# A helical minibinder against holo-[acyl-carrier-protein] synthase

A phenylalanine sits in the middle of this site on holo-[acyl-carrier-protein] synthase, an enzyme from the Terrabacteria group. Around its ring lie other nonpolar side chains, two lysines and an arginine, and facing them is a 94-residue minibinder. Every structure and binding effect described here comes from computation rather than measurement.

Target sequence: MEMLLGTDIIEVDRIKRAIENGGRKFSEKVFTLNEIEYCESRKAGKYQSYAARFAAKEAVSKAFGTGIGKNAAFSEIEILKDSLGKPYVRLSGKAKEFYDSLGTAGISVSLSHCRAYAVAYAVISLGDSFKNKI

Starting binder: GDRDRDRDRDRDRDRDRDYSDDRVEEVIRKLEKVVIREFPPADGGPKRLSDLLADSEYYIGVQIHLDKIEDEIKEIAREEGMSPNDVEDILFDL

Co-folded model of the target and the binder:
Amino acid sequence: MEMLLGTDIIEVDRIKRAIENGGRKFSEKVFTLNEIEYCESRKAGKYQSYAARFAAKEAVSKAFGTGIGKNAAFSEIEILKDSLGKPYVRLSGKAKEFYDSLGTAGISVSLSHCRAYAVAYAVISLGDSFKNKI
Amino acid sequence: GDRDRDRDRDRDRDRDRDYSDDRVEEVIRKLEKVVIREFPPADGGPKRLSDLLADSEYYIGVQIHLDKIEDEIKEIAREEGMSPNDVEDILFDL
């Protein structure tokens, strides 16, 4: 089995300042409406939640190997939570096209933060079945 | 005109005033030099700041790393008689 890996760490204050300076113009370039709704629902952890999603989008683009990240919009890499609160990735646009070209694959992310920083990891697992696909 | 009195400064000045195009253009020229120096565009890409900032990833990068040009923004603001916030607004409204 082959894995593609990406990681990113970002200062929460960088995300906070960008949202405050750029407003909706910045936020809507980076985050989907679902992500904004979730992050805005947080109290003390609002900007940590934004920063963790930014880091997760960067981590996913690094796992893709940079070409997709350069040409794909940040909003095409959506970080959501399931009913148990576990983060998962939904792809659209060019990001989805690249991911689908990998054939049978799984993608997972893990997010964490403290007061000052957010970190994310992304793993794309490529199963042995890729060799058997025609 | 009649709207320059202090009782209406925040209410109607910004909507009916067309700021000097020459002054705004000079700020844009200064910003262009600073931003391109600190955030070099890809080879063969646009050279105009407005075209560069139309690219979402370039725009996001400048916003995230704005601290790298904070001193230069303050100097441009001082030279042109504006607040640093006014200069930032010009930059990100392109």

That phenylalanine is the target's F26, and Y59, I60, Q63 and I64 of the binder's third helix all rest against it. On the same helix, S56 hydrogen-bonds to target K29 and D67 forms a salt bridge with target R14. From the fourth helix, F92 makes a backbone hydrogen bond to target K25. Each binder mutant is made from, and compared with, the current lead, meaning the best design so far.

## S to D at position 56, I to L at position 64

If we introduce D56 and L64, we see tighter predicted binding. The serine's hydrogen bond to target K29 becomes a salt bridge with added packing, a natural pairing of acid and lysine. L64 keeps the isoleucine's contacts with target R14, I15, F26 and F54, while binder I60 loses touch with F54. The charge pair is a plausible source of the gain, though neither substitution is tested alone. Both are carried forward.

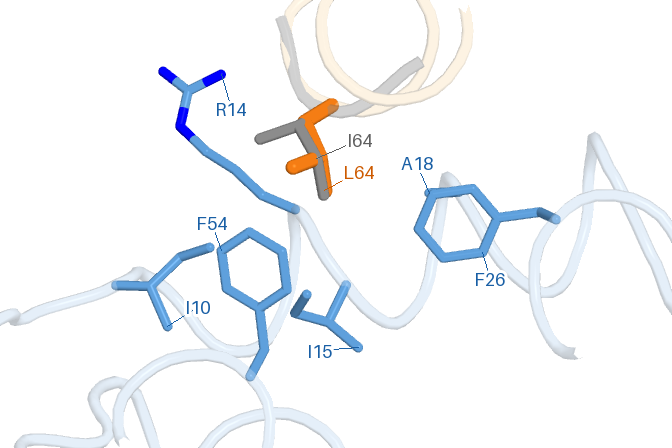
I to L at position 64 among target R14, I15, F26 and F54, with the old side chain gray, the new one orange and target residues blue. The close-ups each come from a single predicted structure, whose polar contacts are dashed; the text counts only contacts that most of the models share.

## L to P at position 66, F to V at position 92, L to I at position 94

Carrying P66, V92 and I94, the binder is greatly impaired in predicted binding relative to the current lead. The contacts explain little: position 92 keeps its backbone hydrogen bond to target K25, and the other two at most graze the target. Proline lacks the amide hydrogen that a helix uses, so P66 may disturb the third helix.

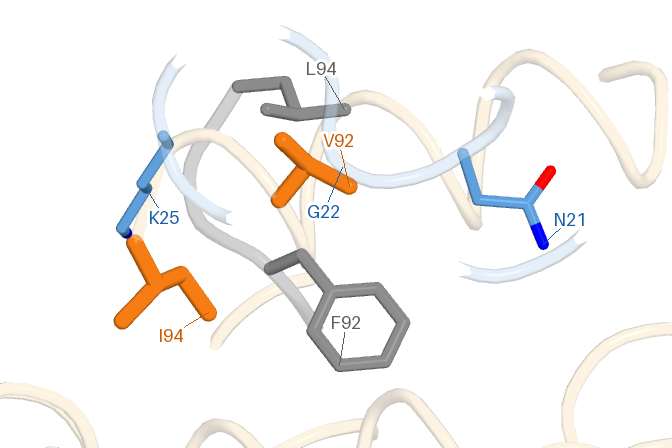
F to V at position 92 and L to I at position 94, near target N21, G22 and K25.

## E to L at position 80, F to R at position 92

Predicted binding after these two substitutions is much weaker. Position 80 has no lasting target contact as either residue. The binder adopts a different pose, in which R92 lacks the phenylalanine's backbone hydrogen bond to target K25. Either substitution, or the pair, could be responsible.

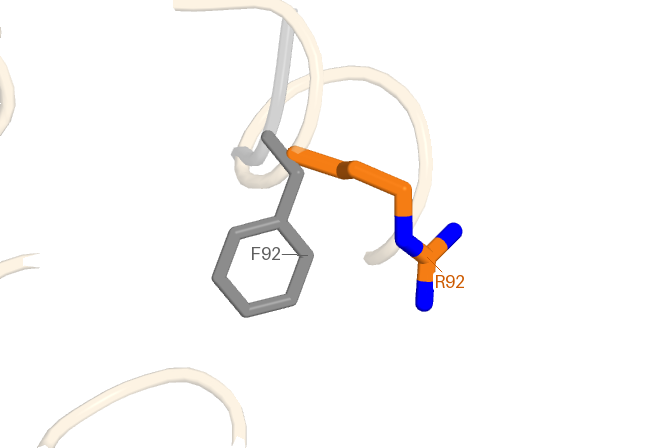
F to R at position 92, with the old binder laid onto the new pose and no target residue near enough to draw.

## Y to F at position 59, Q to F at position 63, F to R at position 92

When F59, F63 and R92 are introduced, the modelled complex is tighter. F59 lies against target K25, F26 and K29, as the tyrosine does. F63 extends the glutamine's contact with target F26 to N21 and G22, where glycine's lack of a side chain may leave room for a flat ring.

R92 keeps the backbone hydrogen bond to target K25, adds a hydrogen bond to the N21 backbone and rests on G22. Binder L66 also settles against N21, while L64 loses target I15. Since R92 also appears in the previous mutant, its value may depend on its neighbours. This mutant becomes the current lead.

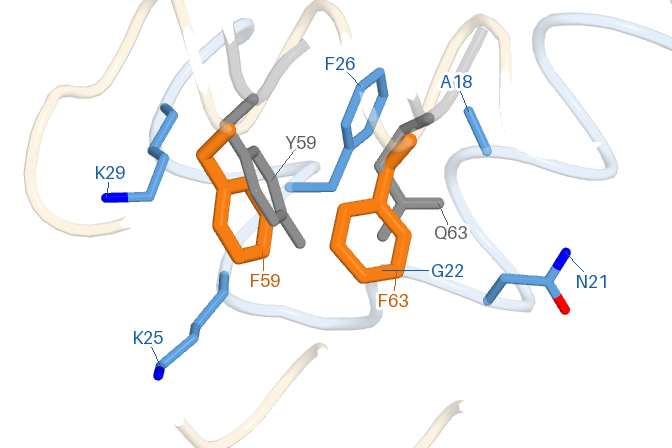
Y to F at position 59 and Q to F at position 63, beside target N21, G22, K25, F26 and K29.

## E to S at position 57, D to Y at position 67, R to E at position 92

The predicted consequence of S57, Y67 and E92 for complex formation is a large loss. Tyrosine cannot replace the aspartate's salt bridge to target R14, and binder L64 loses its backbone hydrogen bond to that arginine. E92 gives up the bond to the target's N21 backbone, while position 57 stays marginal. The missing polar links are a likely cause.

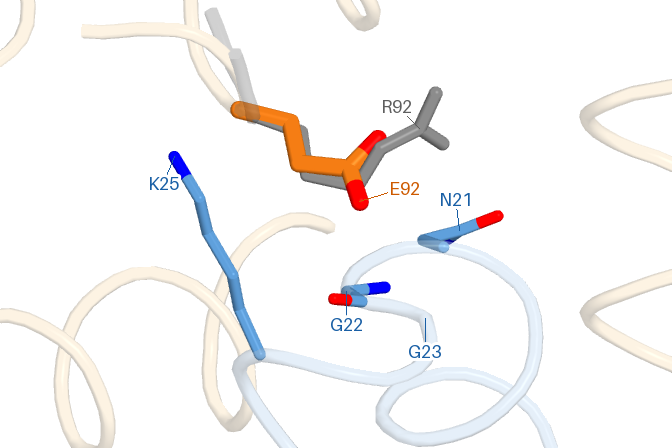
R to E at position 92, with target N21, G22, G23 and K25.

## L to N at position 64, L to R at position 66, E to M at position 70

Where these substitutions are made, predicted affinity falls steeply. No reliable pose emerges, so the new contacts are unknown. In the current lead, L64 lies against target F26 and F54, and L66 against target N21. An asparagine beside those rings would probably lack hydrogen-bonding partners.

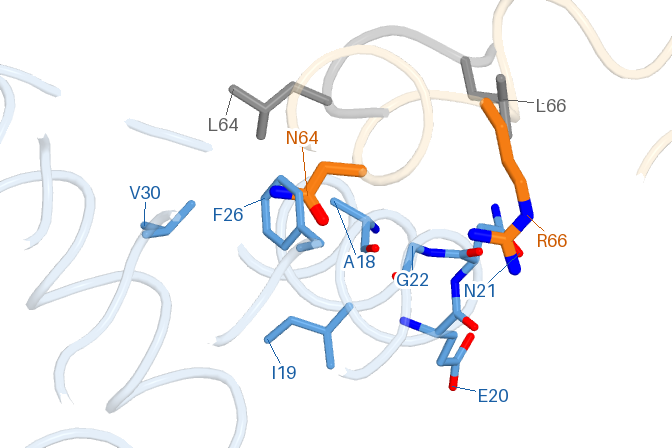
L to N at position 64 and L to R at position 66, laid onto the earlier pose near target A18, N21, F26 and V30.

## E to L at position 57, F to L at position 63, E to D at position 88

If we introduce L57, L63 and D88, we see far looser predicted binding. L57 gains packing against target I68, G69 and F74, so new contacts alone do not ensure a better design. L63 keeps target N21 and F26 but trades G22 for A18. Binder R92 also leaves G22, and D88 loses the glutamate's faint touch on N21. Uncovering the glycine may contribute to the loss.

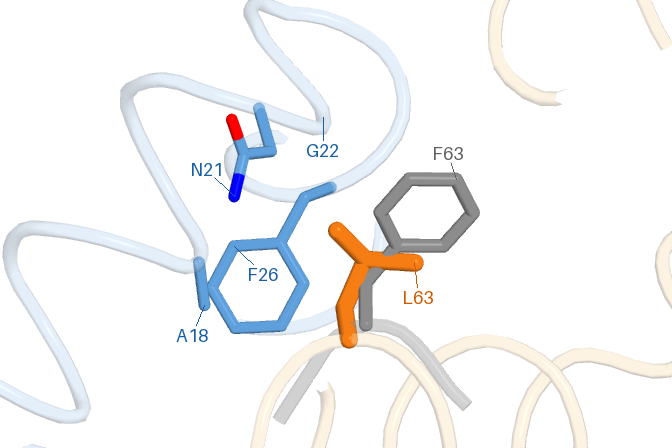
F to L at position 63, with target A18, N21, G22 and F26.

## E to Q at position 57, L to A at position 64, D to L at position 67

Carrying Q57, A64 and L67, the binder is predicted to bind far less well than the current lead. It cannot be placed with confidence, so any explanation rests on the old contacts. Alanine is probably too short to reach target F26 and F54, and leucine cannot form the salt bridge to target R14.

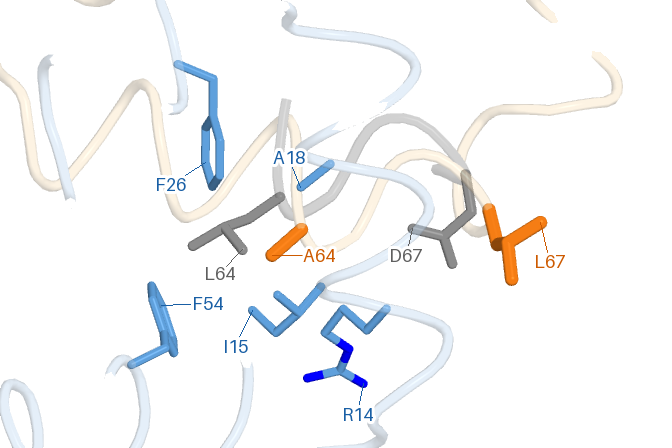
L to A at position 64 and D to L at position 67, with target R14, I15, F26 and F54.

## D to R at position 21, E to L at position 80

Computed binding after introducing R21 and L80 is about the same. Neither binder position holds a steady target contact before or after, which may be why the changes in charge are tolerated. The current lead stays in place.

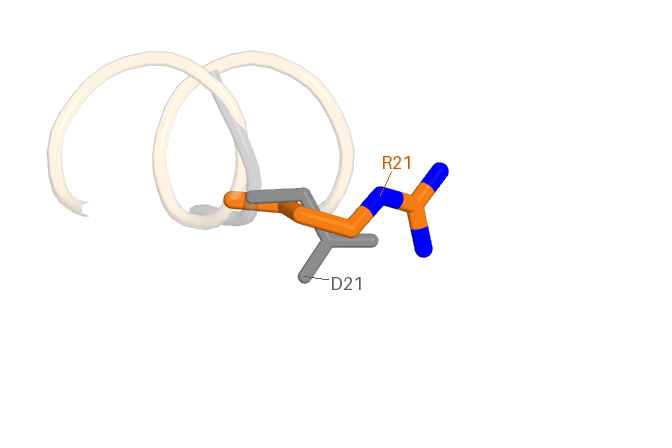
D to R at position 21 of the binder, with no target residue close enough to draw.

## D to S at position 56, I to R at position 60, R to L at position 92

When S56, R60 and L92 are introduced, the predicted complex is far weaker, and its pose is uncertain. In the current lead, I60 nestles among target F26, K29, V30 and F74. Arginine would bring a positive charge into this largely nonpolar patch, next to a lysine. The other substitutions remove side chains that bond to target K29 and N21, so all three may contribute.

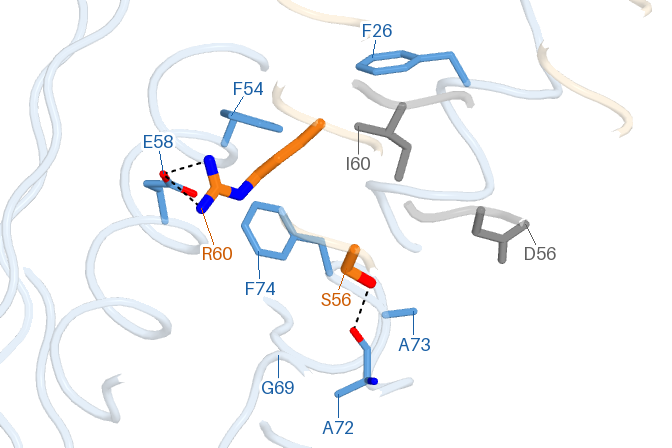
I to R at position 60 and D to S at position 56, with target F26, F54, E58 and F74.

## F to Y at position 59, H to D at position 65

For Y59 and D65, the expected consequence is a loss of binding. The tyrosine keeps the ring's contacts with target K25, F26 and K29. D65 replaces the histidine's hydrogen bond and packing at target R14 with a salt bridge. However, binder D67 switches from R14 to target R17, and L64 loses its backbone hydrogen bond to R14. The new acid appears to compete with existing partners for the arginine.

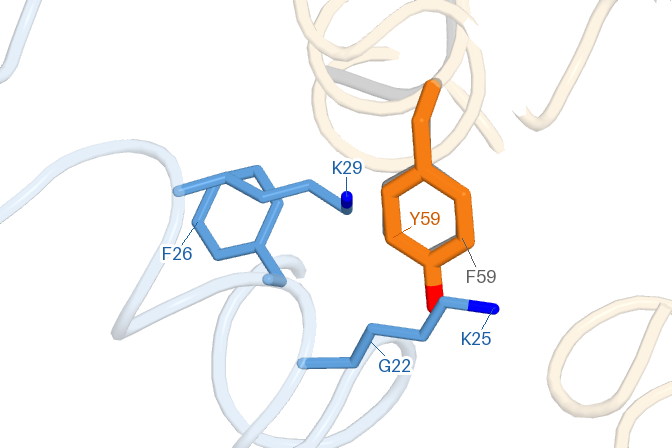
F to Y at position 59, with target G22, K25, F26 and K29.

## F to A at position 59, L to S at position 64

Where A59 and S64 replace the larger residues, modelled affinity drops sharply. The pose shifts: A59 retains only target F26, and S64 leaves target F26 and F54 for R14, R17 and A18. Binder I60 loses target K29 and V30, and binder E57 comes near the like charge of target E58. The bulky side chains seem to help hold the helix in register.

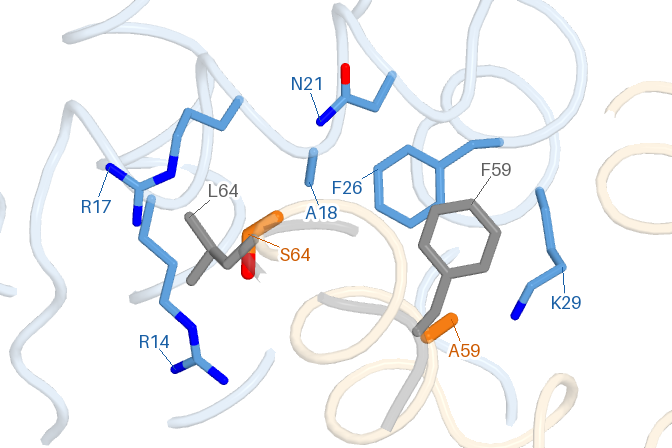
L to S at position 64 and F to A at position 59, with the old binder laid onto the new pose near target R14, A18, F26 and K29.

## L to D at position 64, L to F at position 66, E to K at position 70

If we introduce D64, F66 and K70, we see much looser predicted binding, with no dependable pose. Burying an aspartate where leucine meets target F26 and F54 would mean stripping water from a charge, a cost that nearby R14 may not repay. The parts played by F66 and K70 cannot be separated out.

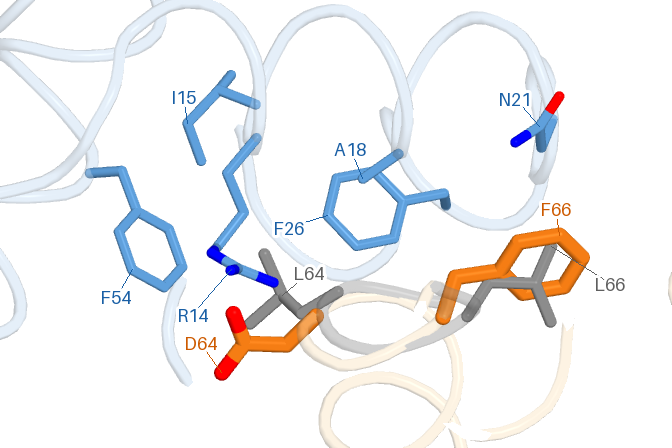
L to D at position 64 and L to F at position 66, laid onto the earlier pose near target R14, N21, F26 and F54.

## L to F at position 64, L to F at position 66, D to P at position 67

Carrying F64, F66 and P67, the binder is impaired in predicted binding. F64 reaches target I10, R14, I15 and F54 but lacks the leucine's backbone hydrogen bond to R14, while position 66 stays against target N21. P67 gives up the salt bridge to R14, and binder H65 loses its hydrogen bond there too. These losses, or proline's strain on the helix, may outweigh the new packing.

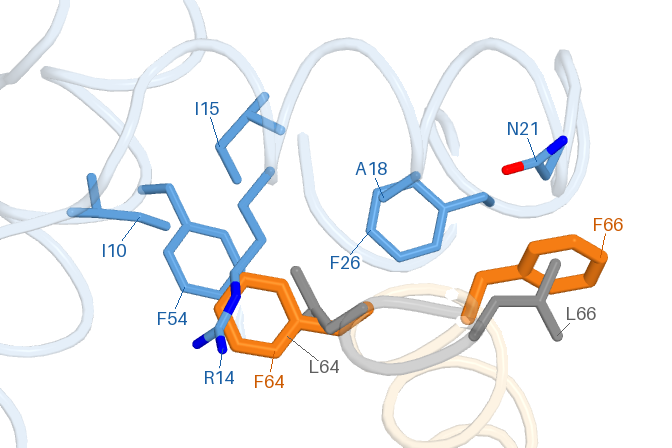
L to F at positions 64 and 66, with target I10, R14, I15, N21 and F54.

## E to S at position 57, F to D at position 59, R to L at position 92

Predicted binding after introducing S57, D59 and L92 is far weaker. In a shifted pose, D59 forms a salt bridge to target K29 while binder D56 loses its own, and the ring's packing against target K25, F26 and K29 disappears. L92 makes neither of the arginine's hydrogen bonds, and position 57 remains peripheral. Gains elsewhere, including a salt bridge from binder D93 to target K25, apparently fail to compensate.

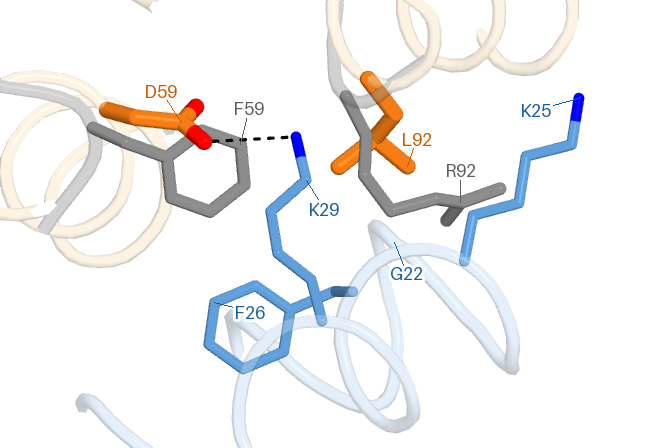
R to L at position 92 and F to D at position 59, with the old binder laid onto the new pose near target G22, K25, F26 and K29.

## D to G at position 16, D to R at position 21, E to I at position 88

When G16, R21 and I88 are introduced, the computed complex is tighter. The first two have no stable contact with the target. I88 sits against target N21, which the glutamate only brushes. That added packing is the most visible explanation, although no mutant isolates it. All three substitutions pass into the current lead.

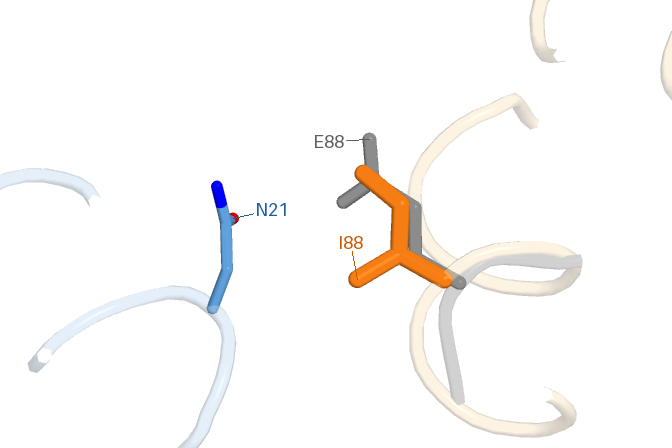
E to I at position 88, beside target N21.

## F to T at position 59, I to S at position 60, L to I at position 64

Where these substitutions are made, expected affinity falls a long way. T59 loses target F26, while S60 keeps F26 but loses K29, V30 and F74. I64 touches more of the target than the leucine does, so the smaller, polar residues at 59 and 60 are the likelier cause.

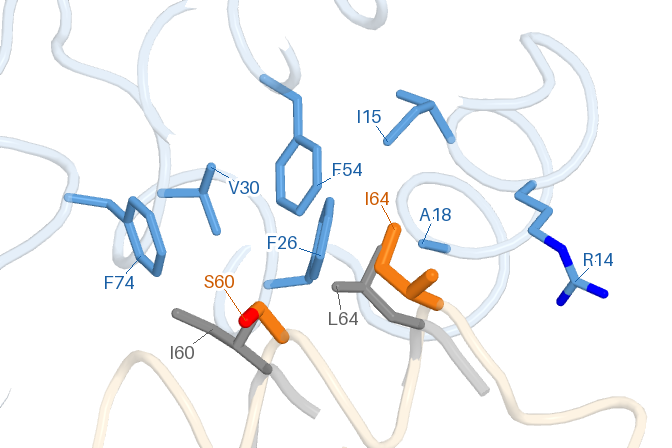
L to I at position 64 and I to S at position 60, with target R14, F26, V30, F54 and F74.

## The final design

The best design is the lead that acquires G16, R21 and I88, on top of D56, F59, F63, L64 and R92. Its predicted binding is far better than that of the starting binder, and its interface is modelled with confidence.

Final sequence: GDRDRDRDRDRDRDRGRDYSRDRVEEVIRKLEKVVIREFPPADGGPKRLSDLLADDEYFIGVFLHLDKIEDEIKEIAREEGMSPNDVIDILRDL

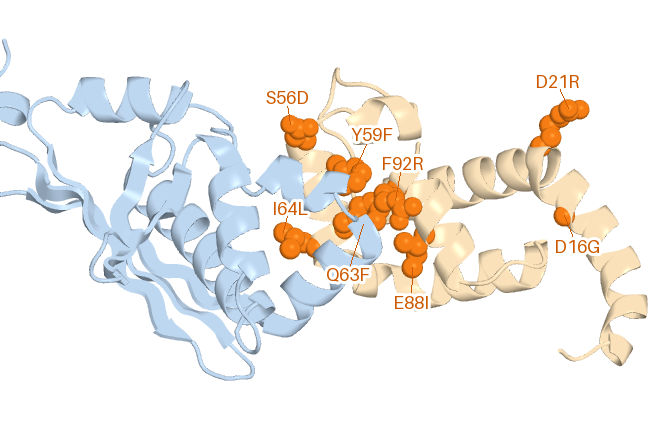
The whole final complex, with the target pale blue, the binder pale orange and side chains that differ from the start as orange spheres.

## What this target wants from a binder

The predictions favor a helix with a broad nonpolar face over target F26 and its neighbours. Phenylalanines suit binder positions 59 and 63, isoleucine at 60 reaches target V30 and F74, and leucine at 64 meets target F54. Because substitutions always come in groups, these individual preferences are inferences.

Around that core, the favored design pairs an acid at 56 with target K29 and another at 67 with target R14, which also hydrogen-bonds to binder L64 and H65. Nonpolar side chains at 66 and 88 cover target N21, and arginine at 92 bonds to its backbone. Binder E57 hydrogen-bonds to target N71 in the final model.

The predictions disfavor mutants with small, polar or charged residues at 59, 60 or 64, proline in the third helix, or extra acids that compete for an already paired lysine or arginine. They favor adding contacts at the rim while the nonpolar core and its flanking salt bridges stay intact.